# Designing a minibinder against a bacterial thioredoxin domain-containing protein

The target is a thioredoxin domain-containing protein from bacteria.

Target sequence: MKNYIFIISLILISCEESKIDFMEVNANDIKNEINKFKGEKSVLVNYWATNCSPCIDEFPMIMDLSLKYEDNLKVFFVSNDWLEDKKKALKFLNSQNVEGLSFLKNQKDNDFINQTNENWSGALPFTIVFGKQSGNVVDFWEGKASKKRFIRGINIGINEGE

Starting binder sequence: GDVVRRYHFPLPKDDDRDPVRRVLAEFFEEDGLPDVAHIELEAVLDPAGRPRYFFAAALDEDGEVLEMVMITREQFDELLAALRAAA

Structure prediction before any mutation:
Amino acid sequence: MKNYIFIISLILISCEESKIDFMEVNANDIKNEINKFKGEKSVLVNYWATNCSPCIDEFPMIMDLSLKYEDNLKVFFVSNDWLEDKKKALKFLNSQNVEGLSFLKNQKDNDFINQTNENWSGALPFTIVFGKQSGNVVDFWEGKASKKRFIRGINIGINEGE
Amino acid sequence: GDVVRRYHFPLPKDDDRDPVRRVLAEFFEEDGLPDVAHIELEAVLDPAGRPRYFFAAALDEDGEVLEMVMITREQFDELLAALRAAA
């Protein structure tokens, strides 16, 4: 009598799953992630938003530098978009081939700005570089910047303590 | 940020830039040297006006950075003197 084992084909979940772990964070959460690289890599953190034209303009250049220096540099992007615009921000990050951990601010603006860096006005874009050895801030700048300005900050971070 | 003093020198693209190019090869990867049209030296100053960091940058003919490296004060002074003498 009939032995039909019909194995219905497994639906291969075709994961167009984002390669981004896009976490909602406060300033302290970001500091904790940065500290994991102390003694191993310099960390560059870029603060951006989808409605920030100069942020968008410089983003591809930052991605190129992230790859060029990947042995000694970790780059994190922190979106300052509203939580309700999370999908819009994620769509942009995917379009730029960002992979791994990225951040979305989930904290009131004044608290986030003040706890991030005392020299930050809150203007975007904002970039901070943390030294490879100390994990402390070694450079920062507000506004869109040249590739040369980024490379200067990156080299300060990577060569800290050498 | 910091105050930056910049010194900019054009280099001939296609000849034997002999002592200067050999000195620059010590700081730059060889892949970045063939298209060098300009050298830029930077001294980054602290708030008290004291030089804190020193850089040499190799630029193409469009002014785009090909390579930039952090150097010592002694290397900066040597490169600056060599570039001025060759100018």

All structures and outcomes described here are computational predictions of the binding interface, not measurements.

## Variant 1: D2N

The D2N mutation comes out ahead of the starting design in the prediction. Asp2, in a loop at the binder's N-terminus, has no lasting contact with the target. Asn2 hydrogen bonds to the backbone of target Val138 and to Asp139, both in a strand. The amide probably suits this spot because it can donate hydrogen bonds and brings no negative charge near Asp139.

Binder Gly1 also gains a backbone hydrogen bond with target Phe140, and binder Val44 now rests against target Arg152. This variant becomes the running best.

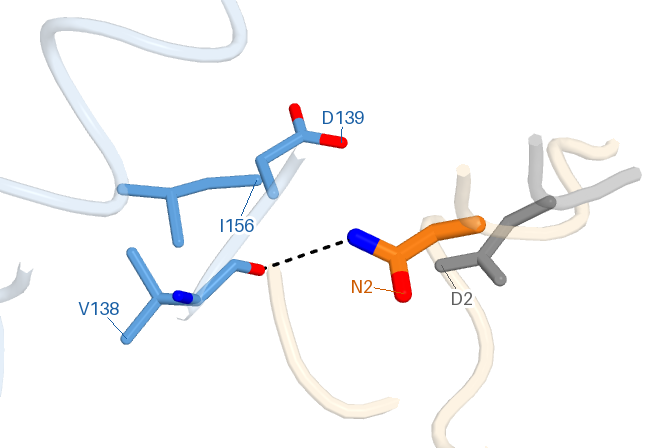
D2N beside target Val138, Asp139 and Ile156, with the old side chain in gray, the new one in orange and target residues in blue. The close-ups each come from a single predicted structure, whose polar contacts are dashed; the description keeps to bonds found in a majority of the models.

## Variant 2: E42T

With E42T, the modelled interface deteriorates sharply. Glu42, on the binder's second strand, forms salt bridges with Lys148 and Arg152 of a target helix and also lies against Arg152. Threonine is shorter and uncharged, so it cannot form such bridges, and the variant has no reliably predicted placement on the target.

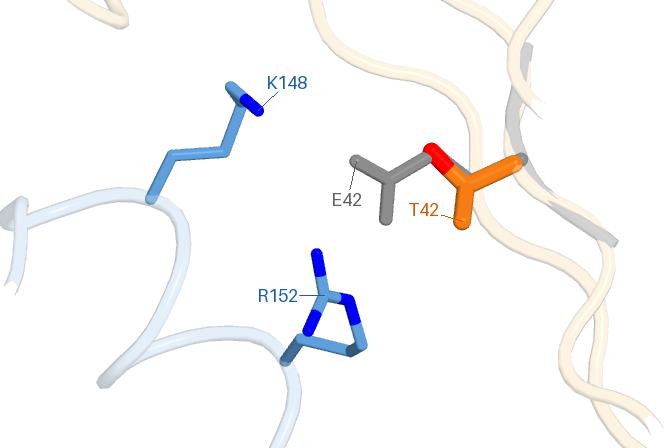
E42T laid onto the running best's pose, with target Lys148 and Arg152.

## Variant 3: V4E

V4E falls behind the running best in the prediction. Val4, on the binder's first strand, packs against target Arg152, whereas Glu4 forms a salt bridge with it. Meanwhile, binder Gly1 and Asn2 lose their hydrogen bonds to the target backbone at Phe140 and Val138. The new charge pair apparently does not make up for the loosened N-terminus.

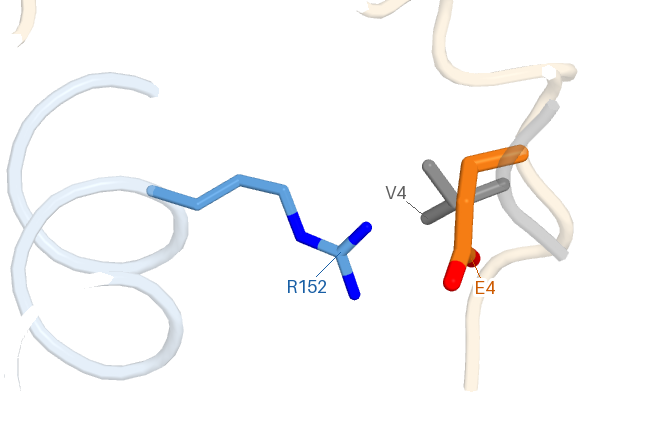
V4E with target Arg152.

## Variant 4: V65L

The modelled interaction gets stronger with V65L. This binder loop residue lies against target Lys147 and Lys148 both before and after the mutation. Leucine's extra reach may fit the hydrocarbon stems of the lysines better, but the unchanged partners leave the gain unexplained. Leu65 joins Asn2 in the running best.

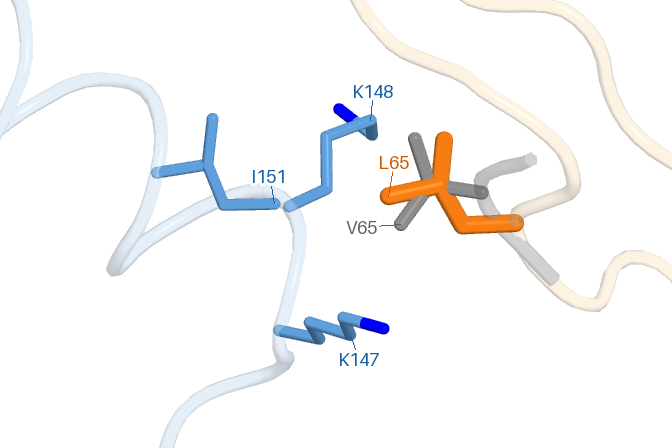
V65L with target Lys147, Lys148 and Ile151.

## Variant 5: F55Y

F55Y comes out far behind in the prediction. Phe55, on the binder's third strand, sits against Arg152, Asn155 and Ile156 of the target helix. Tyrosine adds only a hydroxyl, yet the bound arrangement becomes uncertain. One possible reason is that the site offers this polar group neither room nor a hydrogen-bonding partner.

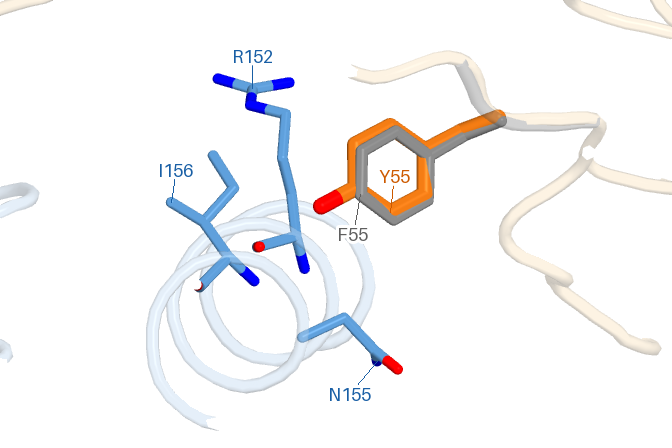
F55Y laid onto the running best's pose, with target Arg152, Asn155 and Ile156.

## Variant 6: E42G

Under E42G, the modelled interaction gets much weaker. Glycine removes the side chain that pairs with target Lys148 and Arg152, and no dependable model of the complex emerges. Glycine also tends to destabilize strands, which could add to the cost of losing the charge.

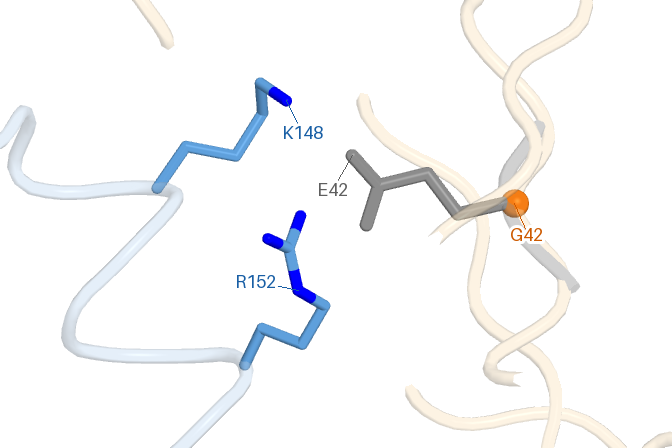
E42G laid onto the running best's pose, with target Lys148 and Arg152.

## Variant 7: E42Q

The mutation E42Q lands far behind in the prediction, with the binder's position left in doubt. Glutamine keeps nearly the size and shape of glutamate and can still form hydrogen bonds, but it is neutral. This comparison points to the negative charge itself as what target Lys148 and Arg152 need from binder position 42.

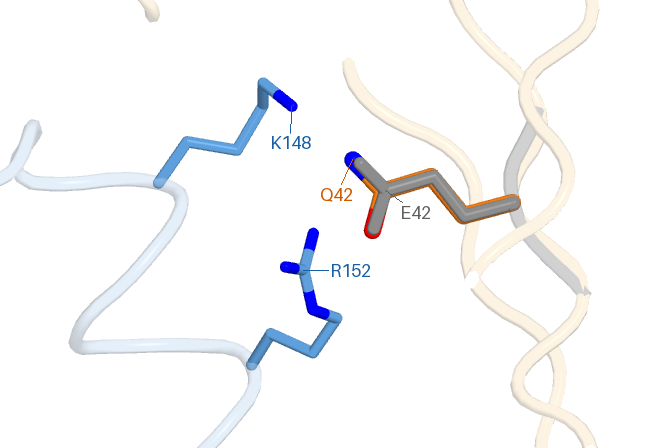
E42Q laid onto the running best's pose, with target Lys148 and Arg152.

## Variant 8: E42S

The modelled interface deteriorates badly with E42S. Serine's small hydroxyl side chain has neither the reach nor the charge that lets Glu42 bridge target Lys148 and Arg152. The prediction does not settle on a binding geometry, which again suggests that polarity alone is not enough.

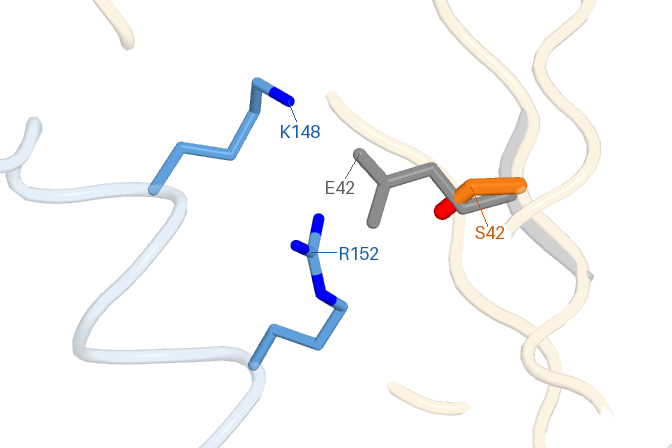
E42S laid onto the running best's pose, with target Lys148 and Arg152.

## Variant 9: M68Q

M68Q makes the modelled interaction much weaker. Met68, on the binder's fourth strand, rests against target Lys148, Ile151 and Arg152. Glutamine is similar in length but ends in a polar amide, and the variant cannot be placed with confidence. The surface formed by Ile151 and the stems of the basic residues probably prefers a nonpolar partner.

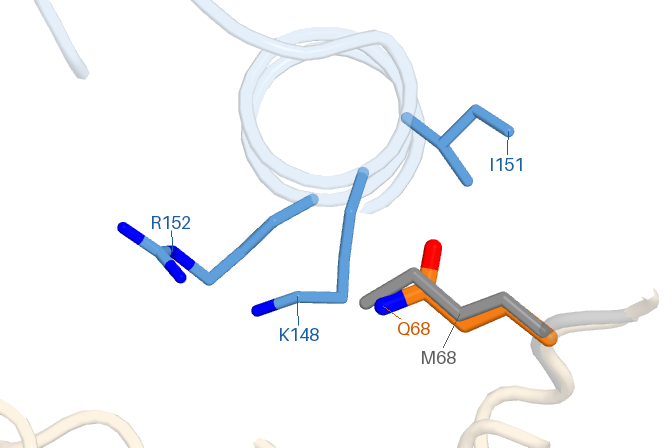
M68Q laid onto the running best's pose, with target Lys148, Ile151 and Arg152.

## Variant 10: F55L

With F55L, the design drops far behind in the prediction. Leu55 still touches target Arg152 but no longer reaches Asn155 or Ile156. Binder Glu42 loses its salt bridge with target Lys148, and binder Val44 comes away from Arg152. Binder Asn2 trades its hydrogen bond to the target's Val138 backbone for one to Asp139.

Taken with F55Y, this suggests that the site needs a broad, entirely nonpolar ring, which may also keep neighboring contacts in position.

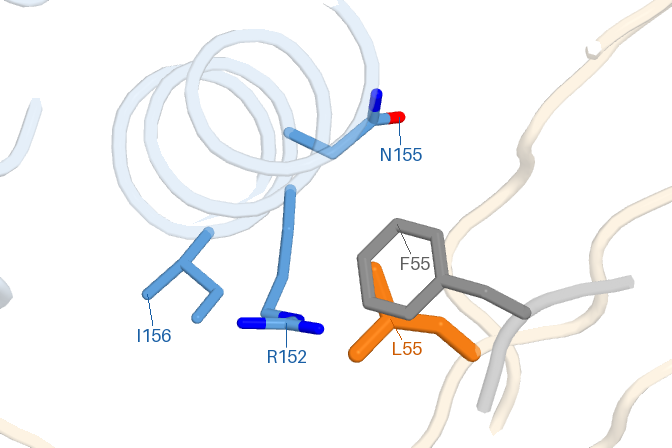
F55L with target Arg152, Asn155 and Ile156.

## Variant 11: N2F

The modelled interaction gets weaker with N2F. Phe2 packs against target Val138 and Ile156, but it gives up the hydrogen bond from Asn2 to the Val138 backbone. Binder Val44 also loses its contact with Ile156. As with the original aspartate, the side chain cannot donate a hydrogen bond, and the added nonpolar contact seems a poor substitute.

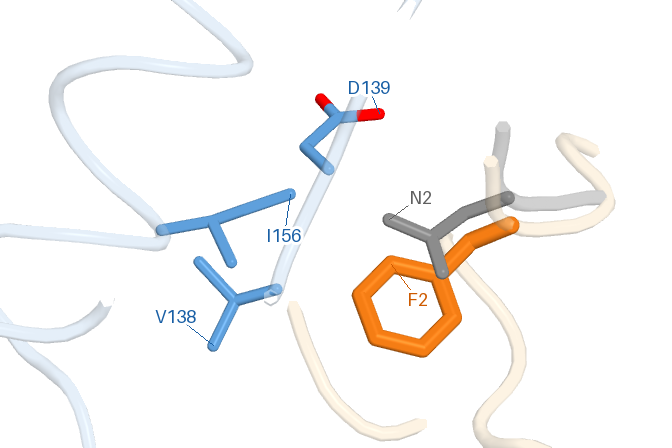
N2F with target Val138, Asp139 and Ile156.

## Variant 12: E42L

E42L causes a large deterioration in the modelled interface. Leucine could in principle lie against the stem of target Arg152, as Glu42 does, but it cannot pair with the charges of Arg152 or Lys148. The predicted complex is again unreliable. Every replacement tried here removes the negative charge, the likeliest common cause.

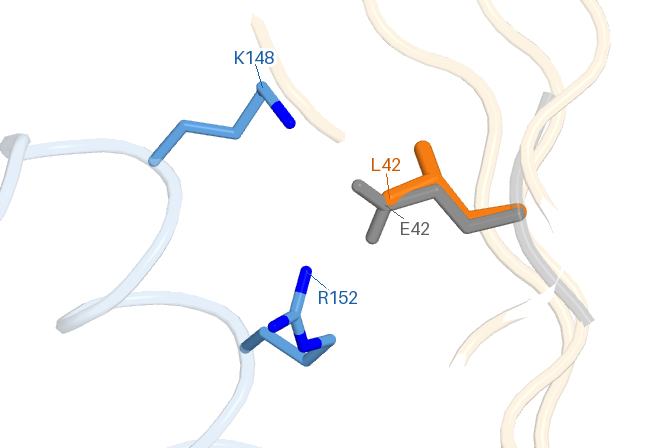
E42L laid onto the running best's pose, with target Lys148 and Arg152.

## Variant 13: R52A

R52A comes out about level with the running best in the prediction. Arg52, on the binder's third strand, only grazes Gly161 near the target's C-terminus, and Ala52 makes no persistent contact. Binder Leu65 also loses touch with target Lys147, at little apparent cost. Position 52 seems peripheral, and the running best keeps its arginine.

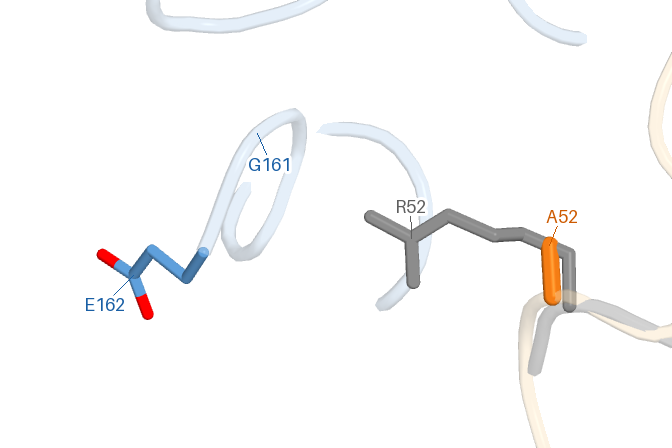
R52A with target Gly161 and Glu162.

## Variant 14: M68I

The M68I mutation comes out behind in the prediction. Ile68 keeps methionine's contacts with target Lys148 and Ile151 but misses Arg152, and binder Val4 loses its packing against Arg152 too. The setback is smaller than with glutamine, which fits a preference for nonpolar side chains. Methionine's longer, more flexible chain probably follows this surface better than branched isoleucine does.

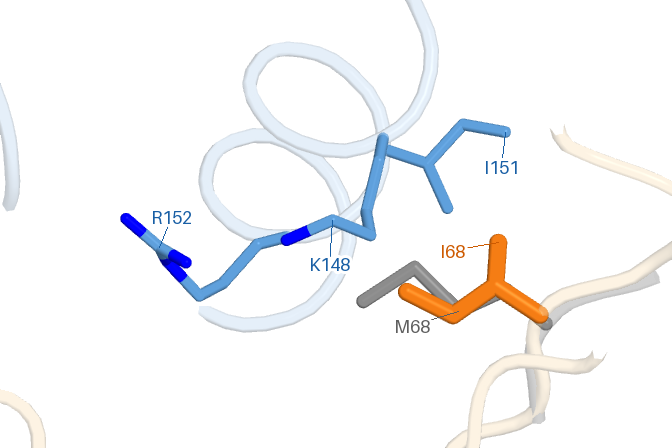
M68I with target Lys148, Ile151 and Arg152.

## Variant 15: A57W

The modelled interface improves with A57W. Ala57, on the binder's third strand, only brushes target Lys148, while Trp57 spreads across Lys148, Ile151 and Arg152. Its large indole ring is well suited to lying against isoleucine and the long side chains of lysine and arginine.

Binder Leu65 loses its contacts with target Lys147 and Lys148, and binder Met68 no longer touches Lys148. Tryptophan appears to take over part of their role and more than repay the loss. This variant becomes the running best.

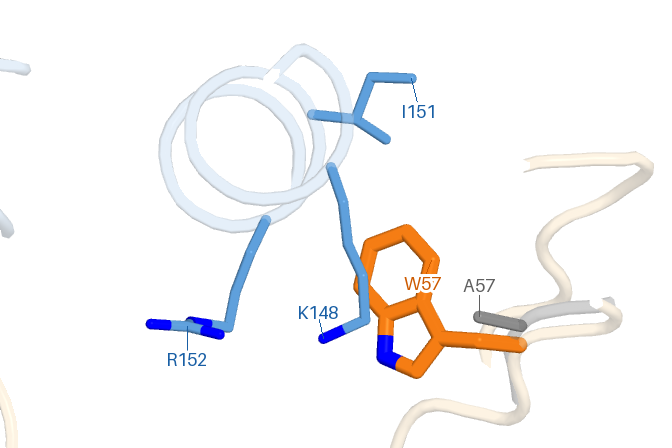
A57W with target Lys148, Ile151 and Arg152.

## What the target wants from a binder

The best design overall combines D2N, V65L and A57W. It comes out far ahead of the starting design in the prediction, and its interface is modelled with confidence.

Final binder sequence: GNVVRRYHFPLPKDDDRDPVRRVLAEFFEEDGLPDVAHIELEAVLDPAGRPRYFFAWALDEDGELLEMVMITREQFDELLAALRAAA

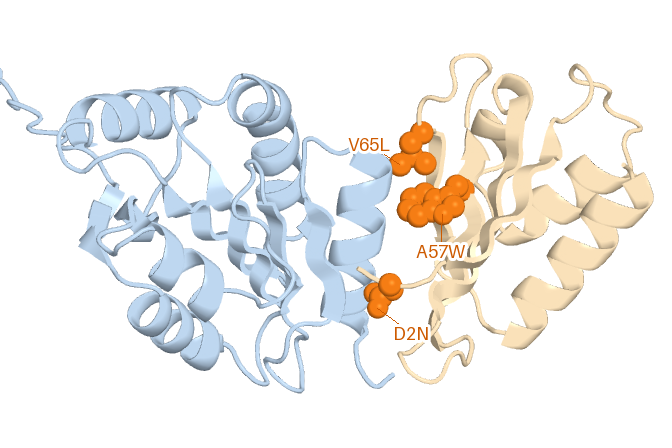
The final complex, with the target in pale blue, the binder in pale orange and the side chains that differ from the start as orange spheres.

The predictions favor a binder sheet that covers the target helix from Lys148 to Asn159, supplying both negative charge and nonpolar surface. Binder Glu42 pairs with target Lys148 and Arg152, and none of the neutral replacements tried can stand in for it. Binder Glu40 also pairs with Lys148, although it is not tested by mutation.

For packing, the predictions favor phenylalanine at binder position 55, against target Arg152, Asn155 and Ile156, and a large aromatic at 57, over Lys148, Ile151 and Arg152. A flexible, nonpolar methionine suits position 68, beside target Ile151. Binder Val44, Tyr53 and Met70 extend this surface along the helix. Leucine at 65 helps when introduced, but its contribution is unclear once Trp57 is present.

At the target's Val138 to Phe140 strand, the predictions favor hydrogen bonding through the backbone of binder Gly1 and a small amide at position 2.

The changes to avoid are removing the charge at binder position 42, shrinking or hydroxylating the ring at 55, and placing a polar or shorter, branched side chain at 68. The predictions also disfavor trading the N-terminal hydrogen bonds for a new salt bridge or nonpolar contact, as happens with Glu4 and Phe2.